# Reading a minibinder interface on a TRASH domain-containing protein

The binder covers a mixed surface of helices, strands and loops on a TRASH domain-containing protein from Pirellulaceae. Nothing is measured in a lab here: structures and outcomes alike are computed.

Target sequence: MLIAALLITATATSVRAQELSEHDKIHVAVQEICPISGQKLGSMGTPLKVKIGEEIVFVCCKGCLKKQVNPTHWATIHNNFAKAQGICPVMENKLSAKAKWTIVDGQIFYVCCPPCTEKIAKDPKAYMKKLDELYLASLKSAQK

Starting minibinder, 90 residues: QKYEISIDVSKLLSPNYEFGIYFDGNSSEYLNNPLKKEVEKIIKEKLGDDLDYILILRRIVEEDGEKYYIFDVFYRKDGKTYVATLEVKV

Folding the sequences together gives this model.
């Protein structure tokens, strides 16, 4: 009958559908706020992964999916990304406040110099792993 | 009053780049009027007259006691979409 079938699918699937990976949880913690609403990510339920322009970022809830980015919040999350990265992932030297950047596979990376951009583009998976390590270290340092 | 404004080399964006869905407007309103006019002048000089462009604020940064706004300049030229970086000391 009825849709007892619907009960089965809805219940099990819903529990698992919104789970974020460990990579995503690190990036949510670094981003901290929604670029649309300014709300702290997690305060409105599980953040949603979206693509804005060339970048994969998080928004606070489904209610933001048809709304516009707030420019101040957008700048805030990018300052958060740069601060959490801290060093160039290629040269491992400290980044200046006006560090250059590149976007590879939806991820922004800050670099100390233009040749570093090409190195990241040639091996994006390795540098994504490095970025996650830098982000995680920054989050652990902030807890202290 | 001297203004410090620079534009980096433009990058061609993907043909399927869809910008306007998430950003409604030009972030130049974050600049005071004299600075806004100087930015418009430099964009015309470096990128072209009568250019269809949008400024999107990317970062607000502070270095050595000086404050900078960093913008993306998204513009269309000859049917293609480009992005350049505009740095403005405020």

The target offers helical P71, W74, A75, H78 and N79, strand residues I52, E55 and W101, and loops bearing E54, A97 and K98. Every change is made in the binder and judged against the parent, the best design so far.

## 1. K11Q

Q: Judge the K11Q variant: does predicted binding drop?

A: Yes, it drops. Loop residue K11 grazes the target's E54, while glutamine makes no lasting contact. Positive charge near this acid probably helps.

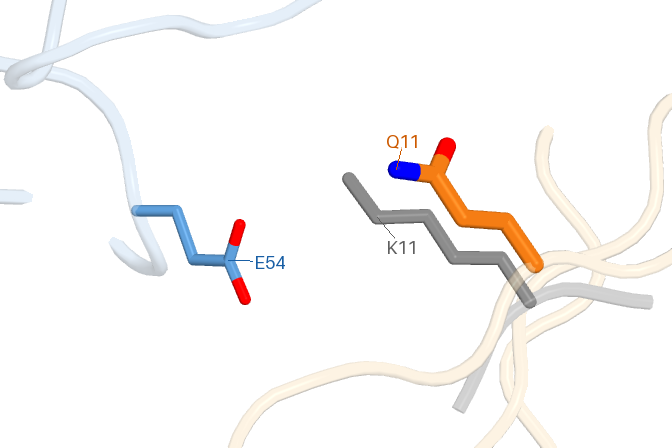
K11Q near target E54, with the old side chain gray, the new one orange and target residues blue. Here and below, any dashes link polar atoms that lie close in one sampled model; the description keeps to bonds found in a majority of the models.

## 2. R58W

Q: Relative to the parent, would R58W be expected to raise or lower binding?

A: Lower it, most likely. On binder strand 2, R58 forms a salt bridge with the target's E55, hydrogen-bonds to H78 and rests against W101. With tryptophan the binder docks differently, and this residue meets target G53 instead, including a backbone hydrogen bond.

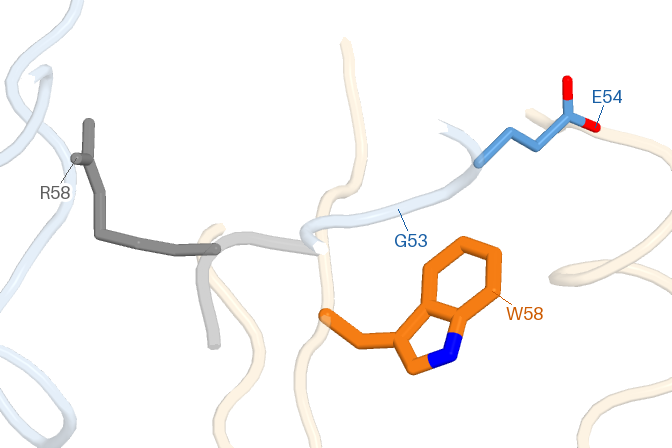
R58W with target G53 and E54, the old binder overlaid on the new pose.

## 3. L13I

Q: How does L13I change predicted affinity?

A: It probably leaves it unchanged. Loop residue L13 skims the target's E54 and isoleucine sits more fully against it, to no apparent benefit. The parent stays.

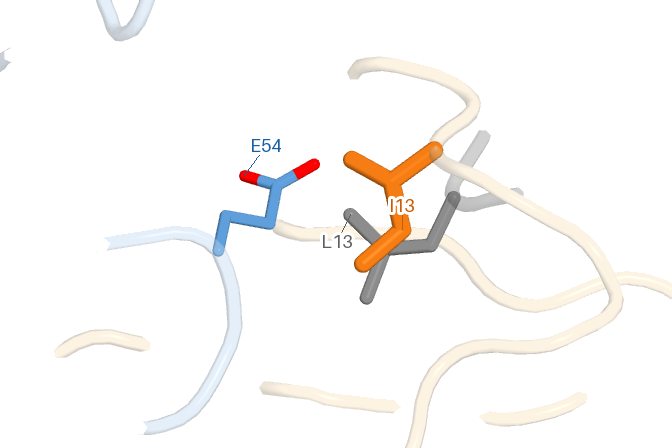
L13I beside target E54.

## 4. I70V

Q: Would swapping the parent for I70V improve modelled binding?

A: No, it is a large setback. Both side chains reach from binder strand 3 to the target's W101, and binder E63 even gains a hydrogen bond to the backbone of target A97. The contacts do not explain the loss, though the shorter valine may fit less snugly.

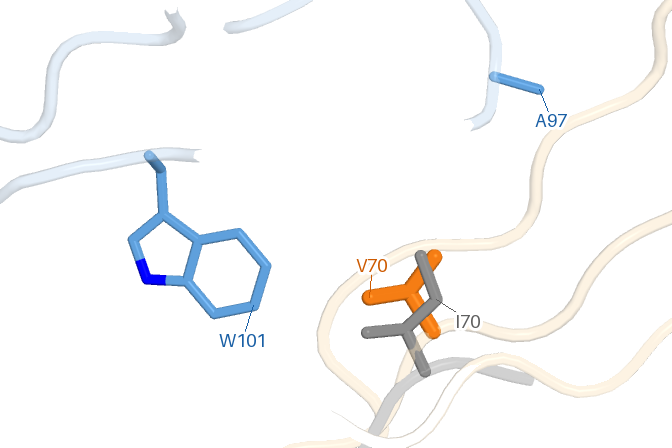
I70V with target A97 and W101.

## 5. I56P

Q: Does I56P make the binder stick better in the prediction?

A: No, far worse. I56 only brushes the target's W74, yet the proline variant cannot be placed reliably. Proline lacks a backbone NH and plausibly disrupts binder strand 2.

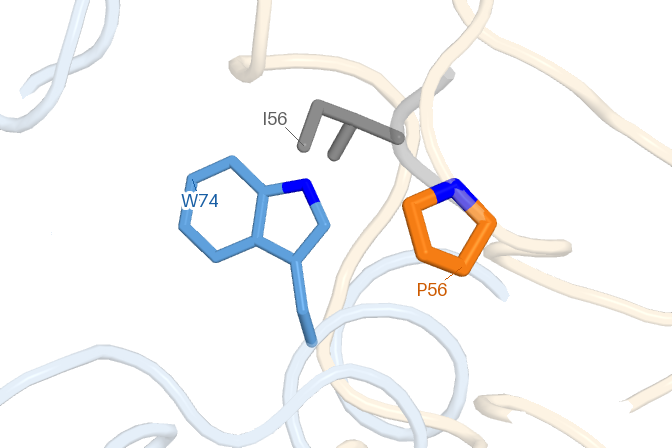
I56P near target W74, the variant overlaid on the earlier pose.

## 6. L57D and Y68W

Q: Judge the L57D, Y68W variant: does predicted binding drop?

A: Yes, steeply. In the parent, L57 on strand 2 lies against the target's A75, and Y68 on strand 3 against its K98. The variant has no dependable docking position. Charge at a nonpolar contact could be responsible, but the two changes cannot be separated.

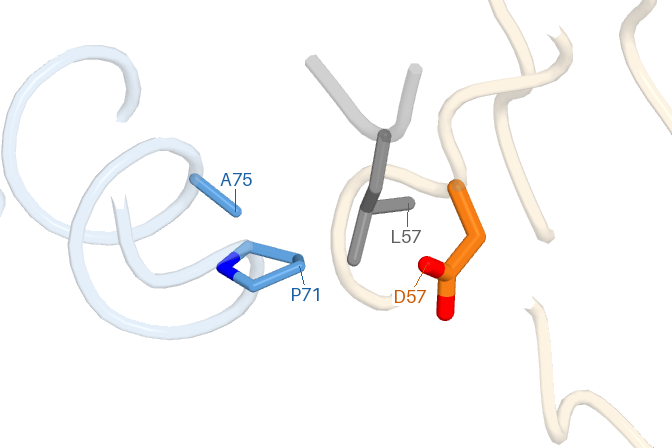
L57D near target P71 and A75, the variant overlaid on the earlier pose.

## 7. L57F and Y68L

Q: Would L57F with Y68L be expected to raise or lower binding?

A: Lower it greatly, most likely. The binder now offers a ring to the target's A75 and a smaller, nonaromatic side chain to its K98. Again the docking is uncertain, and either change could be the cause.

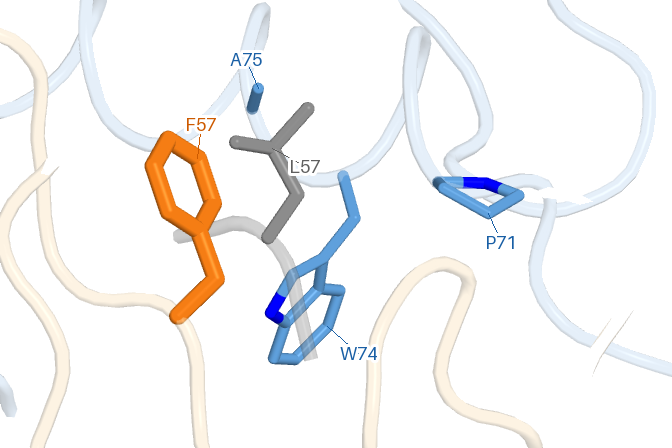
L57F near target P71, W74 and A75, the variant overlaid on the earlier pose.

## 8. E63D

Q: How does E63D change predicted affinity?

A: It probably raises it. On strand 2, E63 touches the target's A97, whereas aspartate touches both A97 and K98. The shorter acid may nestle better against this lysine-bearing loop. This design becomes the parent.

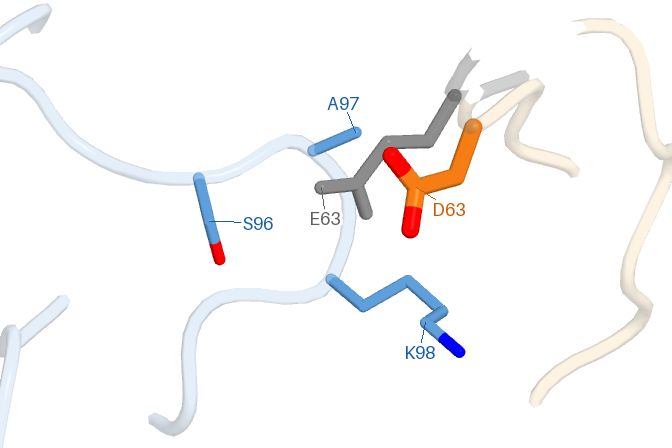
E63D with target S96, A97 and K98.

## 9. R59Q

Q: Would swapping the parent for R59Q improve modelled binding?

A: No, it is a major setback. From strand 2, R59 hydrogen-bonds to the target's N79 and A97 backbone and leans on Y110. Glutamine makes only glancing contacts, apparently lacking arginine's reach and array of donors. The salt bridge that binder K11 makes with target E54 in this parent also disappears.

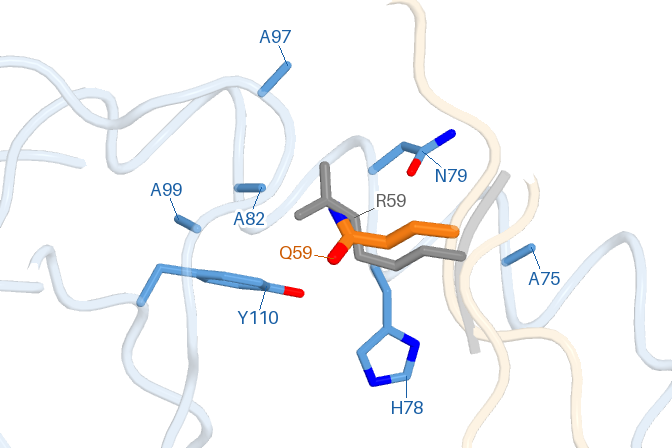
R59Q among target H78, N79, A97 and Y110.

## 10. L57F

Q: Does L57F alone make the binder stick better in the prediction?

A: No, much worse. Like leucine, phenylalanine contacts the target's P71 and A75, and it adds a backbone hydrogen bond to W74. However, the binder shifts and its K11 loses the bridge to target E54. The ring seems too bulky here, which may also account for design 7.

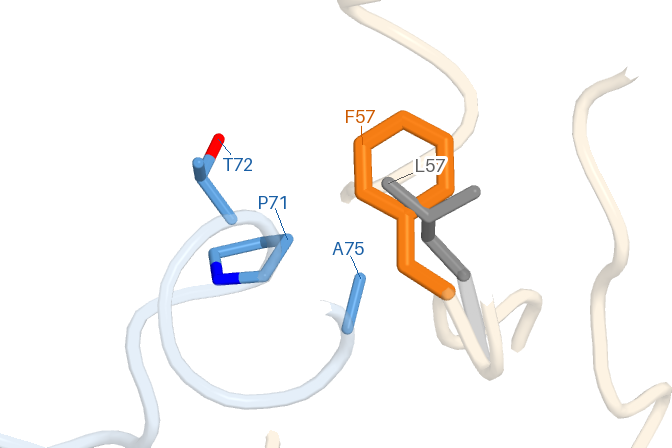
L57F with target P71, T72 and A75.

## 11. Y68S

Q: Judge the Y68S variant: does predicted binding drop?

A: Yes, it drops. Tyrosine lies against the target's K98, while serine hydrogen-bonds to it, and binder K89 now sits near that like charge. A small polar group appears to be a poor substitute for a broad ring against lysine.

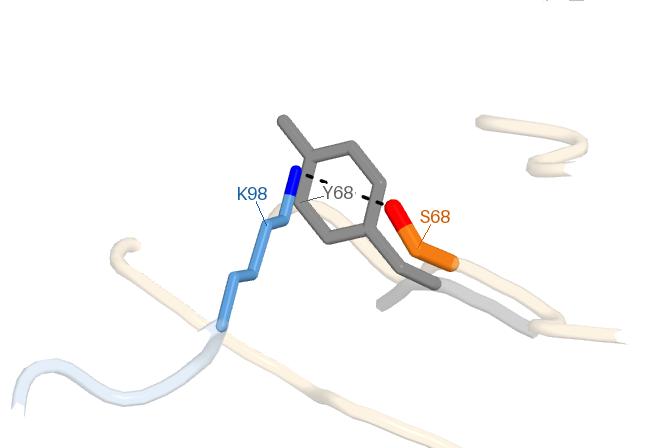
Y68S beside target K98.

## 12. R58H

Q: Relative to the parent, would R58H be expected to raise or lower binding?

A: Lower it sharply, most likely. Histidine gives up arginine's contacts with the target's E55, H78 and W101, meeting G53 in a different docking arrangement, as tryptophan does. Rigid rings seem ill suited to this position.

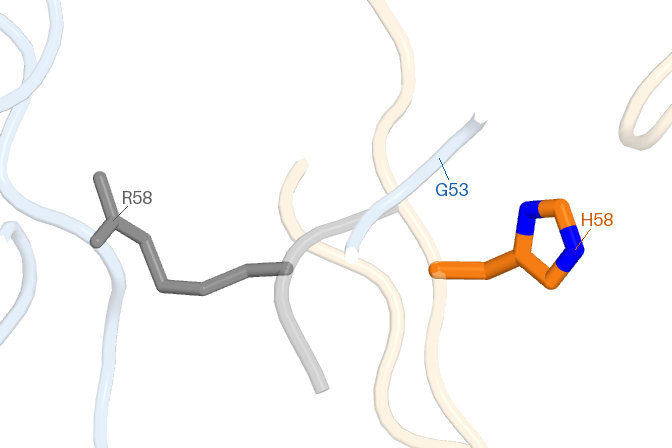
R58H with target G53, the old binder overlaid on the new pose.

## 13. E87R

Q: How does E87R change predicted affinity?

A: It probably lowers it greatly. E87, on strand 4, forms a salt bridge with the target's K98. Arginine still touches K98 and hydrogen-bonds to the target's A97 backbone, but it likely turns attraction into repulsion. Binder V61 and Y68 both lose hold of that lysine.

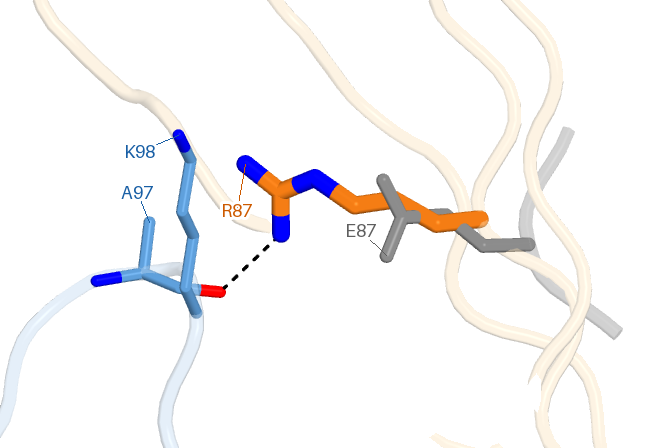
E87R with target A97 and K98.

## 14. R58E

Q: Would swapping the parent for R58E improve modelled binding?

A: No, it is a lateral move, and the parent stays. Glutamate loses the bridge to the target's E55 but rests against H78 and hydrogen-bonds to Y110, while binder R59 rearranges its contacts. That bridge therefore looks dispensable if a flexible polar side chain finds other partners.

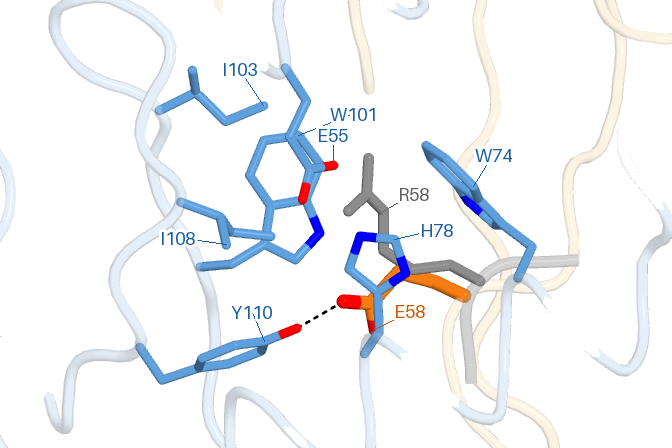
R58E among target E55, H78, W101 and Y110.

## 15. I70V

Q: With D63 now in the parent, does I70V make the binder stick better in the prediction?

A: No, far worse again. Isoleucine contacts the target's W101, whereas the valine variant now has no trustworthy placement. The missing methyl group may support that contact or the binder's own fold.

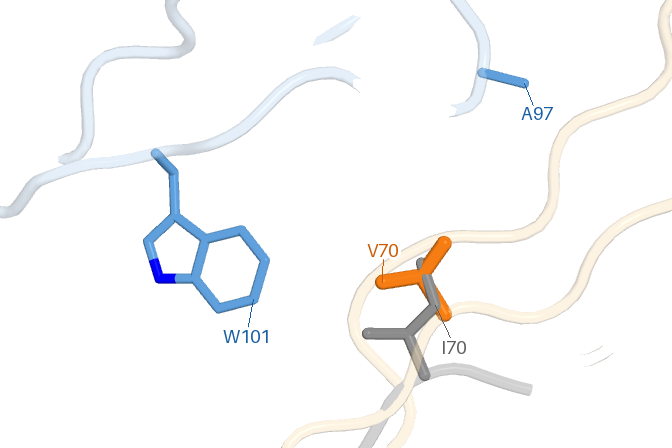
I70V with target A97 and W101.

## 16. I60Y

Q: Judge the I60Y variant: does predicted binding drop?

A: Yes, heavily. On strand 2, the I60 backbone hydrogen-bonds to the target's N79, which tyrosine scarcely reaches. Binder R59 also loses its bond to N79, and binder D8 its salt bridge to target K100. The larger side chain may push the strand off the helix.

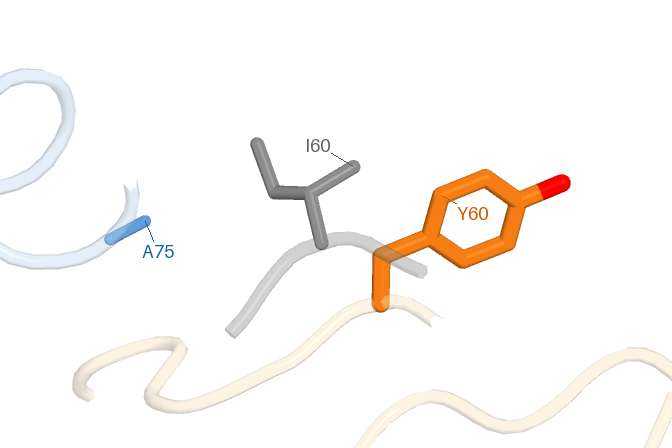
I60Y near target A75.

## 17. K11R

Q: Relative to the parent, would K11R be expected to raise or lower binding?

A: Raise it, most likely. Both residues form a salt bridge with the target's E54, and binder Y22 gains contact with target I36. Arginine's forked tip may hold the carboxylate better, consistent with the loss seen for neutral glutamine. This design becomes the parent.

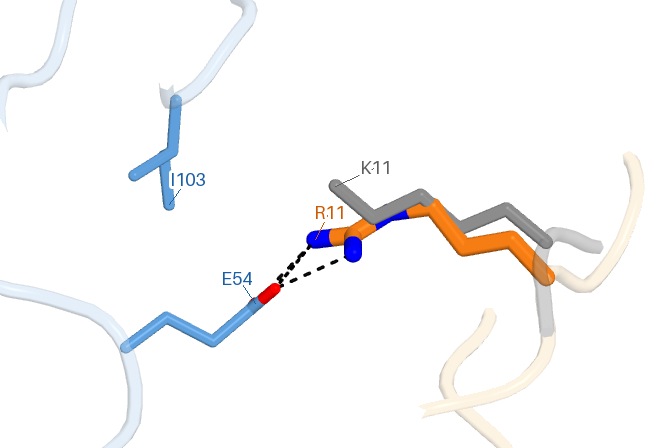
K11R with target E54 and I103.

## 18. Y17F and S27D

Q: How do Y17F and S27D together change predicted affinity?

A: They probably raise it. Both are in loops. F17 keeps tyrosine's contacts with the target's G53 and E54 without the hydroxyl, and D27 settles against target P71, which serine only skims. Both changes are kept, though neither can be credited alone.

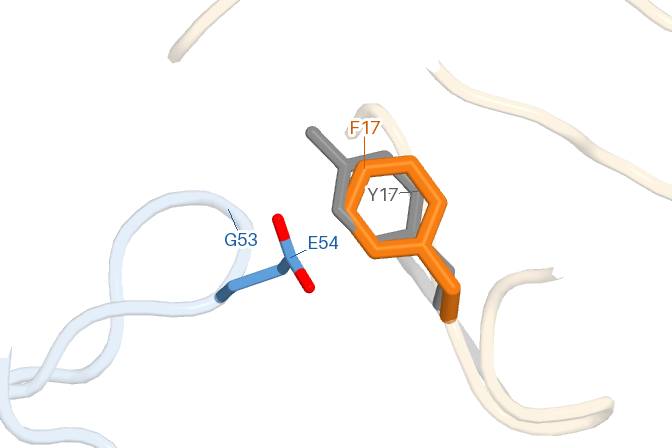
Y17F with target G53 and E54.

## What this target wants from a binder

The best design carries K11R, Y17F, S27D and E63D. Its modelled interface is confident, and it is predicted to bind far better than the start.

Final sequence: QKYEISIDVSRLLSPNFEFGIYFDGNDSEYLNNPLKKEVEKIIKEKLGDDLDYILILRRIVEDDGEKYYIFDVFYRKDGKTYVATLEVKV

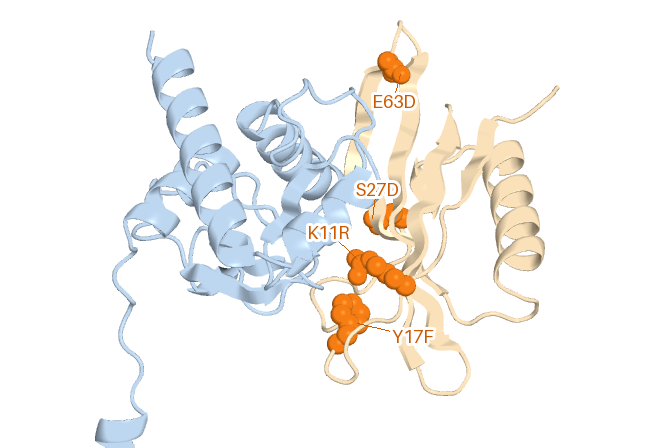
The final complex, target pale blue and binder pale orange, with side chains that differ from the start as orange spheres.

The predictions favor keeping the binder's strand 2 fitted to the target helix, with leucine at 57 against P71 and A75, and arginine at 59 and isoleucine at 60 engaging N79. Binder position 58 accepts arginine or glutamate, both long and polar. The target's W101 favors isoleucine over valine at binder position 70.

Around target K98, the preferred binder residues are glutamate at 87, aspartate at 63 and tyrosine at 68. Target E54 favors a positive partner at 11, especially arginine. The binder's F17 and D27 are supported only as a pair. Its Y22 and F23 cover the target's I52 and V69, and its D8 pairs with K100, but these three positions are untested.

In the binder, the predictions argue against rings at 57, 58 or 60, proline at 56, smaller side chains at 59, 68 or 70, a neutral residue at 11, and positive charge at 87.